# Fitting a nanobody to an ABM domain

Let's begin with a methionine. It sits on a helix of our target, an ABM domain-containing protein from Alphaproteobacteria, and offers a flexible, oily side chain to the starting nanobody. The rest of the site runs along that helix and onto a neighboring loop and strand. Every structure here is a model, and every outcome is computed rather than measured.

Here is the target: MQARLFMMTLGPGMRDVATAIANEAYQTSKGMPGFVSATYMIFDEAGGEYGSLTVWKTEADANAAAEKLTPWVMQKIGDKFKSPPVIRLAEIHEPA

And here is the starting nanobody: EVQLVESGGGLVQAGGSLRLSCVASGISLRGSLLAWYRQPPGNERDWVATIFLDQTAYADSVKGRFTVSRDNAKNTLYLQMNSLEPEDTATYYCWDDRHRIWGQGTLVTVSS

This is the structural model for those sequences.
Amino acid sequence: MQARLFMMTLGPGMRDVATAIANEAYQTSKGMPGFVSATYMIFDEAGGEYGSLTVWKTEADANAAAEKLTPWVMQKIGDKFKSPPVIRLAEIHEPA
Amino acid sequence: EVQLVESGGGLVQAGGSLRLSCVASGISLRGSLLAWYRQPPGNERDWVATIFLDQTAYADSVKGRFTVSRDNAKNTLYLQMNSLEPEDTATYYCWDDRHRIWGQGTLVTVSS
Repeated sequence: MQARLFMMTLGPGMRDVATAIANEAYQTSKGMPGFVSATYMIFDEAGGEYGSLTVWKTEADANAAAEKLTPWVMQKIGDKFKSPPVIRLAEIHEPA
Repeated sequence: EVQLVESGGGLVQAGGSLRLSCVASGISLRGSLLAWYRQPPGNERDWVATIFLDQTAYADSVKGRFTVSRDNAKNTLYLQMNSLEPEDTATYYCWDDRHRIWGQGTLVTVSS
């Protein structure tokens, strides 16, 4: 299985924007092939740091999701980012 | 050595056009999410445009005037800037998300 980490910094006062984006991203993600789960995180509300960890069955599924969702999020709120988002794809190790 | 090098900046009159280039060396841009950012004098670095595969996104302030594109064979990212305005004056940086590197920047000055 593959994980996709997405982290963004929007600055203070942006929680409603961040959660609205997360809700839309979730609705899109759960309808895509290979979707397993999504976790949306608030790291620092005062600094406006938010993120998601999504899990996909295969690397191809995760890549297809990134191809659809990353340009979409940039178009929706890319002008609100204080820095480039952190976007990482990683293989999941299940501990024995 | 891994680097991104921007070029094509300069002084241009309002209403004019410029084409910026960002050439990568030591890495391939193929498959990367690539972006242009700009930093106006005395301000924070602002997002301008993103390209990932065939998909693009633009900041509202540049939509319809700027076009981002890529040429994988030349390992180059482009920004075509039309109908330039003084508010577009900034240092323009390219960003490769996969490799998490910035270019050194190219200055664009738009005179009124």

Numbering is sequential along each chain, with no antibody scheme, and residues are the nanobody's unless I assign them to the target. Initially, CDR2 lies along the helix carrying our methionine, target Met74, while CDR3 meets the target from Pro84 to Ile87. Each round makes swaps in the best design so far, the current lead.

## Round 1: Leu33→Asp, Ala57→Met, Arg100→Ala

Together, Leu33→Asp, Ala57→Met and Arg100→Ala are predicted to be strongly deleterious. In the lead, Leu33 of CDR1 touches target Thr70, Ala57 lies against target Met74 and Gln75, and Arg100 meets target Val86. The variant cannot be placed reliably, so we can't tell which disturbance matters most.

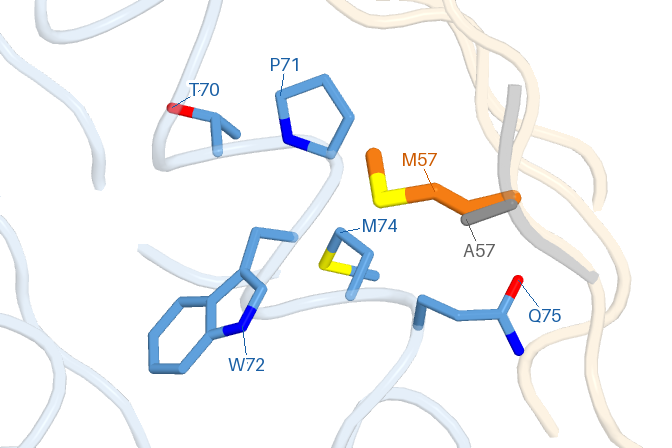
Ala57→Met is overlaid on the earlier pose near target Met74 and Gln75, with the old side chain gray, the new one orange and the target blue. Throughout, dashed lines are the polar contacts of just the one model drawn; the discussion ignores those that don't recur across predictions.

## Round 2: Leu33→Val, Phe52→Leu, Asp97→Ile

With Leu33→Val, Phe52→Leu and Asp97→Ile, the design ranks far worse. The lead's Phe52 covers target Ala66, Glu67 and Pro71, and Asp97 rests on target Ile87. Shrinking the helix-facing side chains may loosen the fit, but there is no dependable model to check.

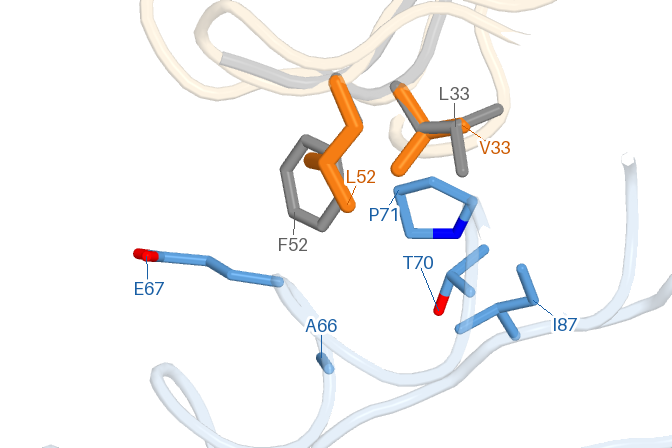
Phe52→Leu and Leu33→Val are overlaid on the earlier pose by target Glu67, Thr70 and Pro71.

## Round 3: Asp54→Ser, Tyr58→Glu

Predicted affinity increases with Asp54→Ser and Tyr58→Glu, both in CDR2. Asp54 has no lasting partner, whereas Ser54 hydrogen-bonds to target Glu67. A hydroxyl can donate to a carboxylate that an aspartate would repel, which plausibly explains the gain, though neither swap is tested alone. Position 58 keeps its backbone hydrogen bond to target Gln75. We carry both swaps forward.

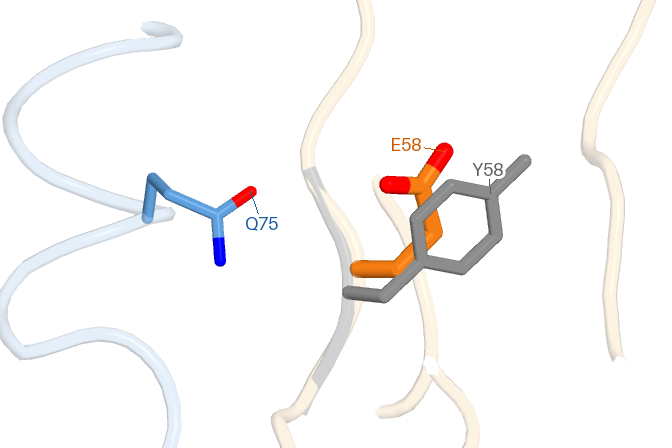
Tyr58→Glu appears beside target Gln75.

## Round 4: Leu53→His, Asp97→Gly

The pair Leu53→His and Asp97→Gly is computed to be unfavorable. Histidine leans on target Glu67 as leucine does, but glycine gives up the contact with target Ile87. Ser54 also loses its hydrogen bond, and Arg100 approaches another positive charge, target Arg88. Perhaps glycine leaves CDR3 too loose.

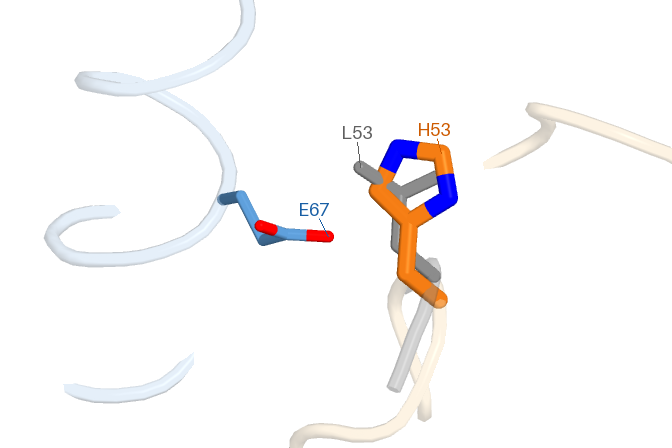
Leu53→His is shown with target Glu67.

## Round 5: Leu33→Ile, Arg100→Asn

Leu33→Ile with Arg100→Asn is far inferior by the score. The lead's Arg100 only grazes target Pro85, Val86 and Ile87, and isoleucine merely moves a branch in the side chain facing target Thr70. Yet no convincing complex forms, and the old contacts don't explain so large a fall.

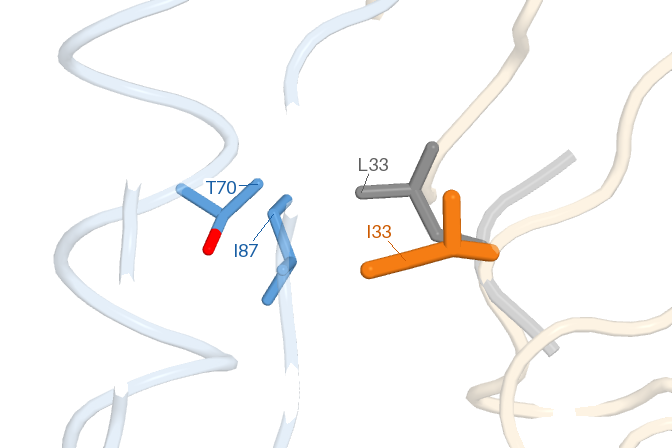
Leu33→Ile is drawn with target Thr70 and Ile87.

## Round 6: Phe52→Ile, Gln55→Leu, Ala57→Leu

Predicted affinity decreases sharply with Phe52→Ile, Gln55→Leu and Ala57→Leu. The original residues line the helix, with Gln55 on target Pro71. Their replacements yield no trustworthy pose, so coating this face with branched, oily side chains is apparently not enough to fit it.

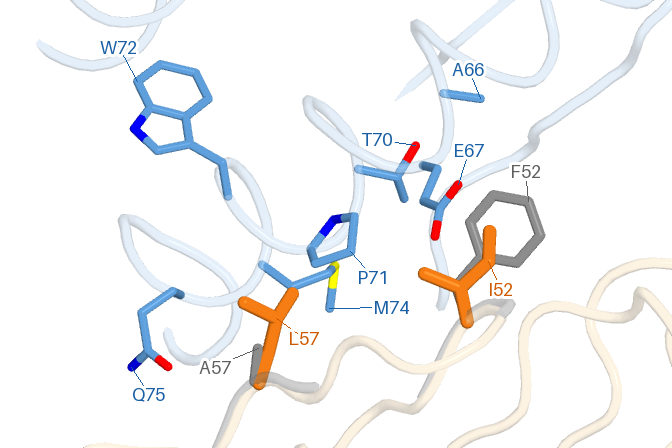
Ala57→Leu and Phe52→Ile are overlaid on the earlier pose along target Glu67, Pro71 and Gln75.

## Round 7: Leu33→Phe, Phe52→Glu, Gln55→Thr

The combination of Leu33→Phe, Phe52→Glu and Gln55→Thr is predicted to be beneficial. Where leucine reaches only target Thr70, Phe33 also reaches target Met74, Pro85 and Ile87, spanning the nonpolar surface between helix and strand. Glu52 keeps the old ring's partners. Thr55 stays on target Pro71 and adds backbone and side-chain hydrogen bonds to target Glu67, which gains a backbone bond with Ser54 too.

Broader packing and added bonds may both contribute, even as Arg100 nears target Arg88. This becomes the current lead.

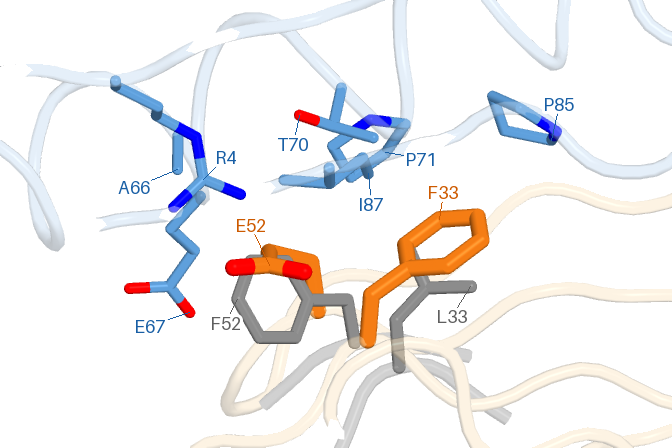
Phe52→Glu and Leu33→Phe appear among target Glu67, Thr70, Pro85 and Ile87.

## Round 8: Ser32→Lys, Asp97→Asn

After Ser32→Lys and Asp97→Asn, the design ranks better. Neither residue at position 32 holds a contact with the target. Asp97 touches target Ile87 and bonds to its backbone, while Asn97 bonds instead to the backbone of target Pro85. Arg100 is also no longer close to target Arg88. Relief of that repulsion may help, although an indirect effect of Lys32 remains possible. Both swaps join the lead.

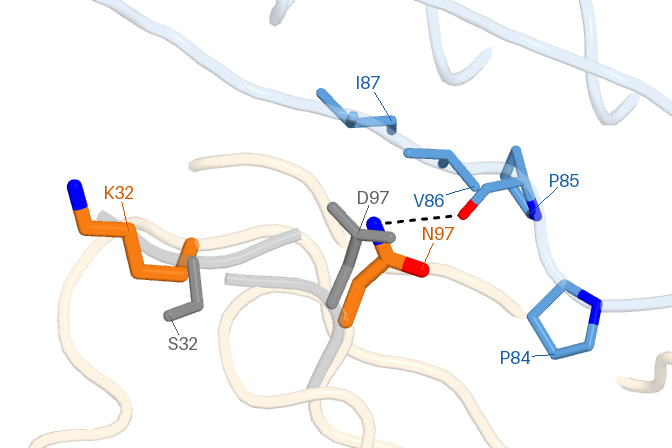
Asp97→Asn and Ser32→Lys are shown with target Pro84 through Ile87.

## Round 9: Phe33→Thr, Asn97→Arg

Phe33→Thr plus Asn97→Arg is computed to be highly unfavorable. The placement is uncertain, so we can only infer why: threonine is probably too short to span helix and strand, and arginine may not fit where asparagine meets target Pro85.

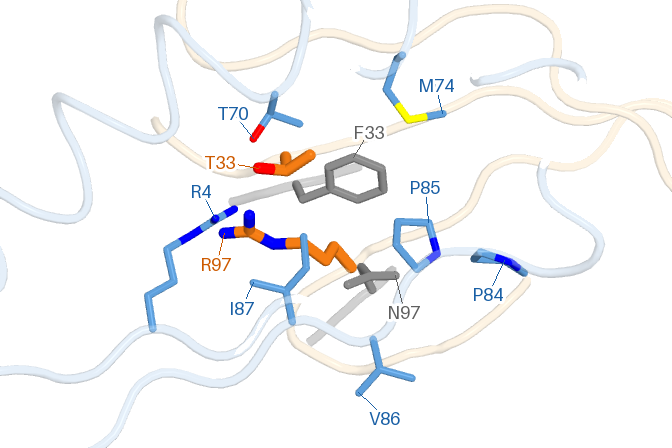
Phe33→Thr and Asn97→Arg are drawn with target Thr70, Met74 and Pro85.

## Round 10: Trp95→Phe, Arg100→His

Swapping Trp95→Phe and Arg100→His in CDR3 decreases predicted affinity greatly. Phe95 still meets target Pro84, with a smaller ring. In the current lead, Arg100 hydrogen-bonds to the backbone of target Pro84 and Pro85 and rests on target Val86; histidine just brushes that valine, suggesting inadequate reach. Thr55 also loses part of its hold on target Glu67.

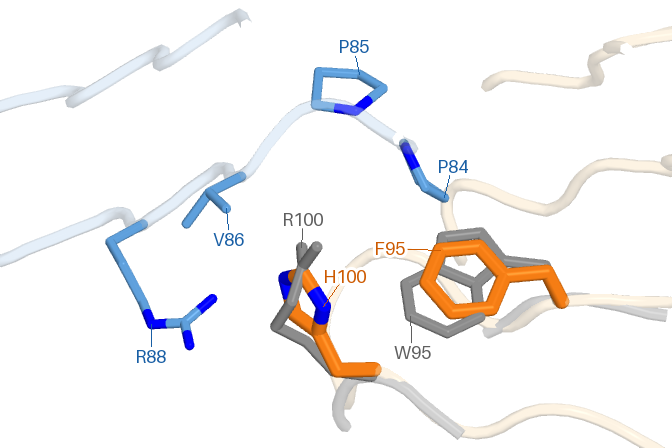
Arg100→His and Trp95→Phe appear beside target Pro84, Pro85 and Val86.

## Round 11: Phe33→Gly, Asn97→Lys

A design carrying Phe33→Gly and Asn97→Lys ranks far worse. Glycine removes the ring lying against target Met74, and lysine replaces the short amide at target Pro85 with a long, charged chain. Either could be why the model finds no reliable arrangement.

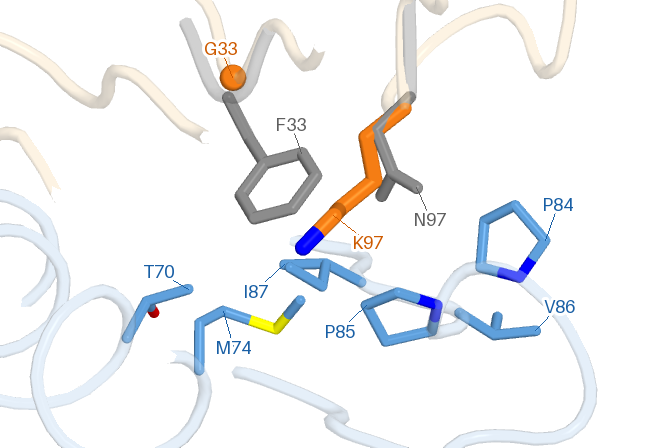
Asn97→Lys and Phe33→Gly are overlaid on the earlier pose near target Met74 and Pro85.

## Round 12: Phe33→Leu, Glu52→Tyr, Glu58→Tyr

By the score, Phe33→Leu, Glu52→Tyr and Glu58→Tyr give an inferior design. The tyrosines preserve their positions' contacts, but Leu33 retreats to target Thr70 alone. Ser54 and Thr55 lose hydrogen bonds to target Glu67, and Asp60 approaches the like-charged target Asp79. This fits a role for the phenyl ring without isolating it.

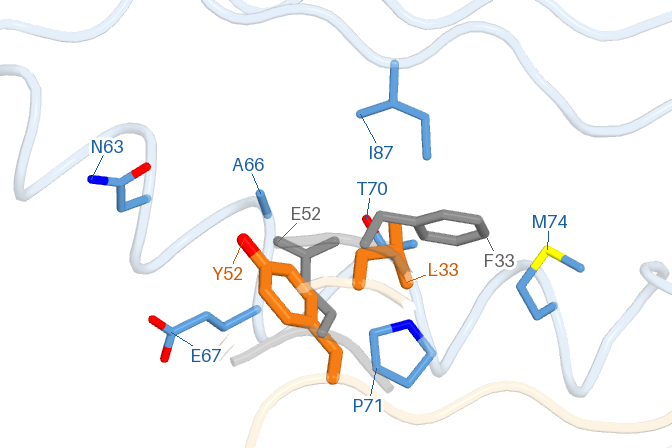
Glu52→Tyr and Phe33→Leu are shown with target Glu67, Thr70 and Met74.

## Round 13: Thr50→Asp, Asn97→Leu

Thr50→Asp and Asn97→Leu are predicted to be severely deleterious. Thr50 sits against target Met74, where burying a charge should be costly, and leucine's side chain cannot hydrogen-bond to target Pro85. With no credible pose, both explanations remain inferences.

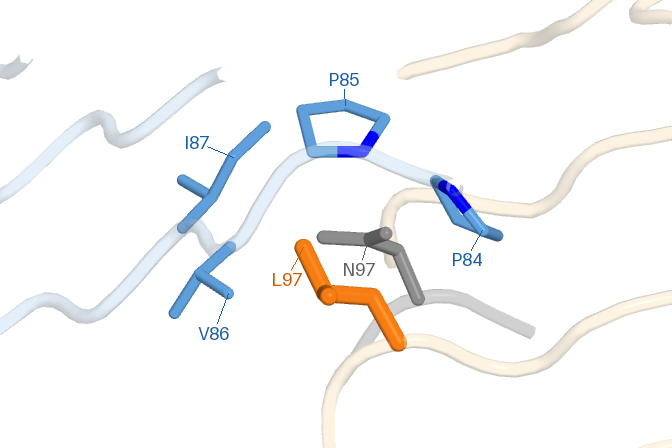
Asn97→Leu is drawn beside target Pro84 through Ile87.

## Round 14: Glu52→Val, Trp95→Tyr, Arg100→Val

We see a large decrease in predicted affinity with Glu52→Val, Trp95→Tyr and Arg100→Val. Val52 trades target Ala66 for target Thr70, and Tyr95 stays on target Pro84. Val100 keeps none of arginine's contacts, while Phe33 slips off target Met74 and Pro85. Losing the loop anchor may unsettle the neighboring packing.

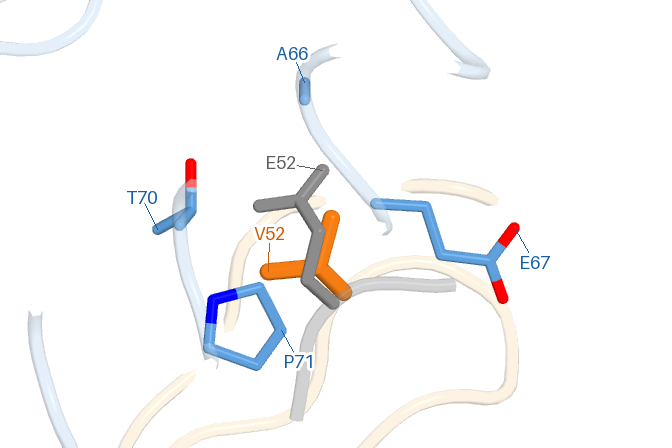
Glu52→Val appears with target Ala66, Glu67, Thr70 and Pro71.

## Round 15: Phe33→Trp, Glu58→Asp

Phe33→Trp together with Glu58→Asp ranks much worse. Tryptophan keeps most of phenylalanine's partners but misses target Ile87, and Asp58 retains the backbone bond to target Gln75. Elsewhere, Glu52 loses packing, Ser54 loses its backbone bond, and Asp60 nears target Asp79. The larger ring may be nudging CDR2 out of position.

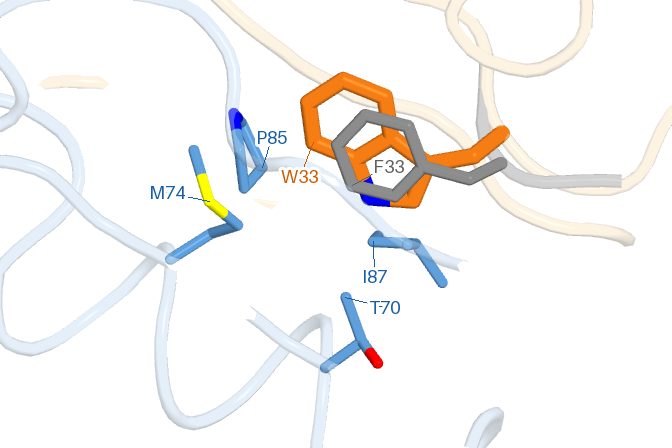
Phe33→Trp is shown among target Thr70, Met74, Pro85 and Ile87.

## Round 16: Glu52→Leu, Ser54→Phe, Arg100→Lys

The set Glu52→Leu, Ser54→Phe and Arg100→Lys is computed to be unfavorable. Leu52 shifts from target Ala66 to target Thr70. Phe54 rests on target Glu67 and keeps the backbone bond, but has no hydroxyl to offer. Lys100 finds no stable partner, which suggests that charge alone cannot replace arginine's broad, hydrogen-bonding tip.

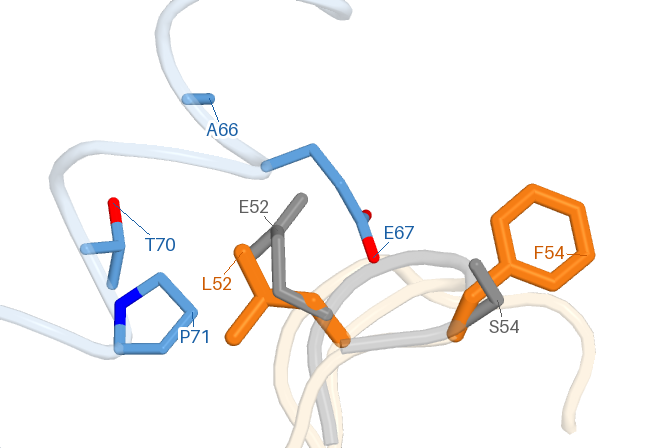
Glu52→Leu and Ser54→Phe are drawn with target Glu67, Thr70 and Pro71.

## Round 17: Ser54→Asp, Asn97→Asp

The reversions Ser54→Asp and Asn97→Asp are inferior by the score. Asp97 leaves target Pro85 for target Ile87 and gains a backbone bond and a salt bridge with target Arg88. But Asp54 now faces target Glu67 with a like charge in place of hydrogen bonds, and Arg100 again nears target Arg88. Those costs seem to outweigh the salt bridge.

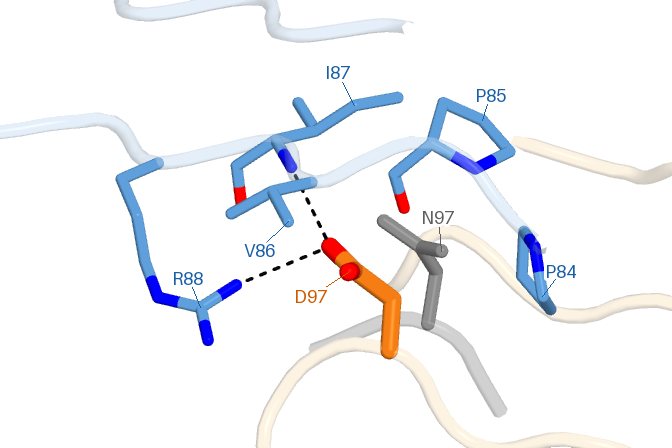
Asn97→Asp appears beside target Pro85, Ile87 and Arg88.

## Round 18: Leu53→Asp, Ser54→Thr

Leu53→Asp with Ser54→Thr is predicted to be roughly neutral, and the current lead stays. Threonine preserves serine's hydrogen bonds to target Glu67, and Asp53 still touches that glutamate despite its charge. An acid may be tolerable here because the bonds next door survive.

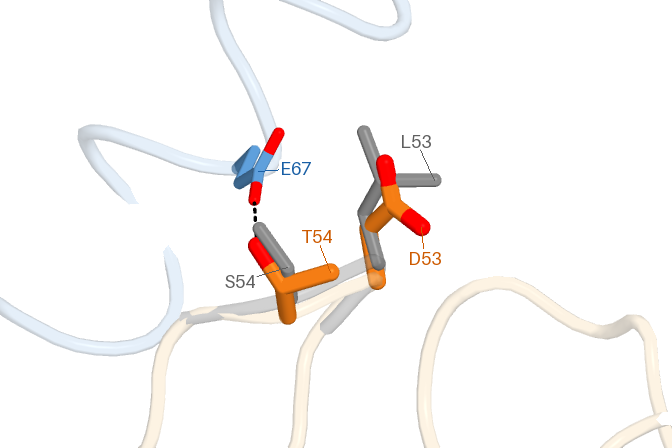
Leu53→Asp and Ser54→Thr are shown with target Glu67.

## Round 19: Ser54→Lys, Ala57→Gln

Predicted affinity decreases steeply with Ser54→Lys and Ala57→Gln. You might expect lysine to pair with target Glu67, but it hardly makes contact, and serine's bonds are gone. Gln57 keeps alanine's partners, target Pro71 and Gln75, while Glu52 exchanges its packing for a hydrogen bond to target Thr70. The longer side chains may keep CDR2 from seating closely.

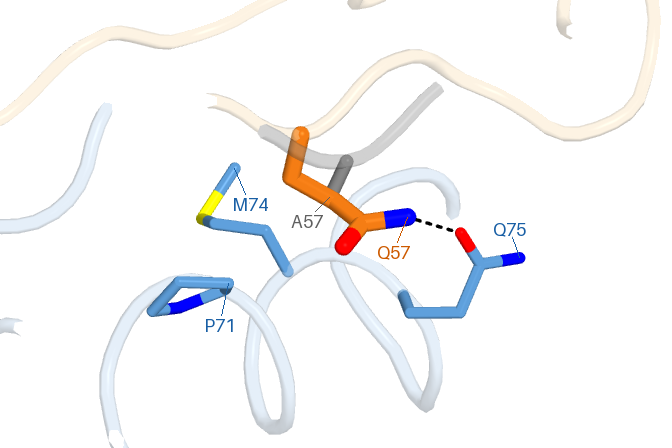
Ala57→Gln is drawn with target Pro71, Met74 and Gln75.

## The swaps carried forward

The best design is the one from round 8, which ranks far better than the start and has a confidently predicted interface. It carries Ser32→Lys, Leu33→Phe, Phe52→Glu, Asp54→Ser, Gln55→Thr, Tyr58→Glu and Asp97→Asn.

Here is its sequence: EVQLVESGGGLVQAGGSLRLSCVASGISLRGKFLAWYRQPPGNERDWVATIELSTTAEADSVKGRFTVSRDNAKNTLYLQMNSLEPEDTATYYCWDNRHRIWGQGTLVTVSS

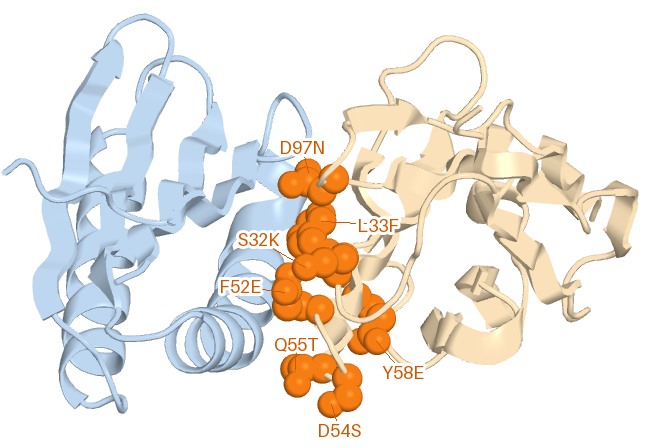
The whole complex shows the target in pale blue and the nanobody in pale orange, with side chains that differ from the start as orange spheres.

So what does this target want? Because the swaps come in groups, each preference is an inference. At the center, the predictions favor phenylalanine at 33, bridging target Thr70 and Met74 to target Pro85 and Ile87, with Trp47 and Thr50 also against the methionine.

Along the helix, they favor small hydroxyl side chains bonding to target Glu67: serine or threonine at 54, and threonine at 55. Glu52 and a compact Ala57 supply packing, while position 58 bonds through its backbone. At the loop, they favor Tyr37, Trp95 and Trp102 around target Pro84, with Asn97 and Arg100 donating hydrogen bonds to the target's backbone.

The same predictions argue against shrinking or enlarging Phe33, placing an acid at 50, adding charge or bulk at 54, lengthening Ala57, putting oily or long basic side chains at 97, and replacing Trp95 or Arg100.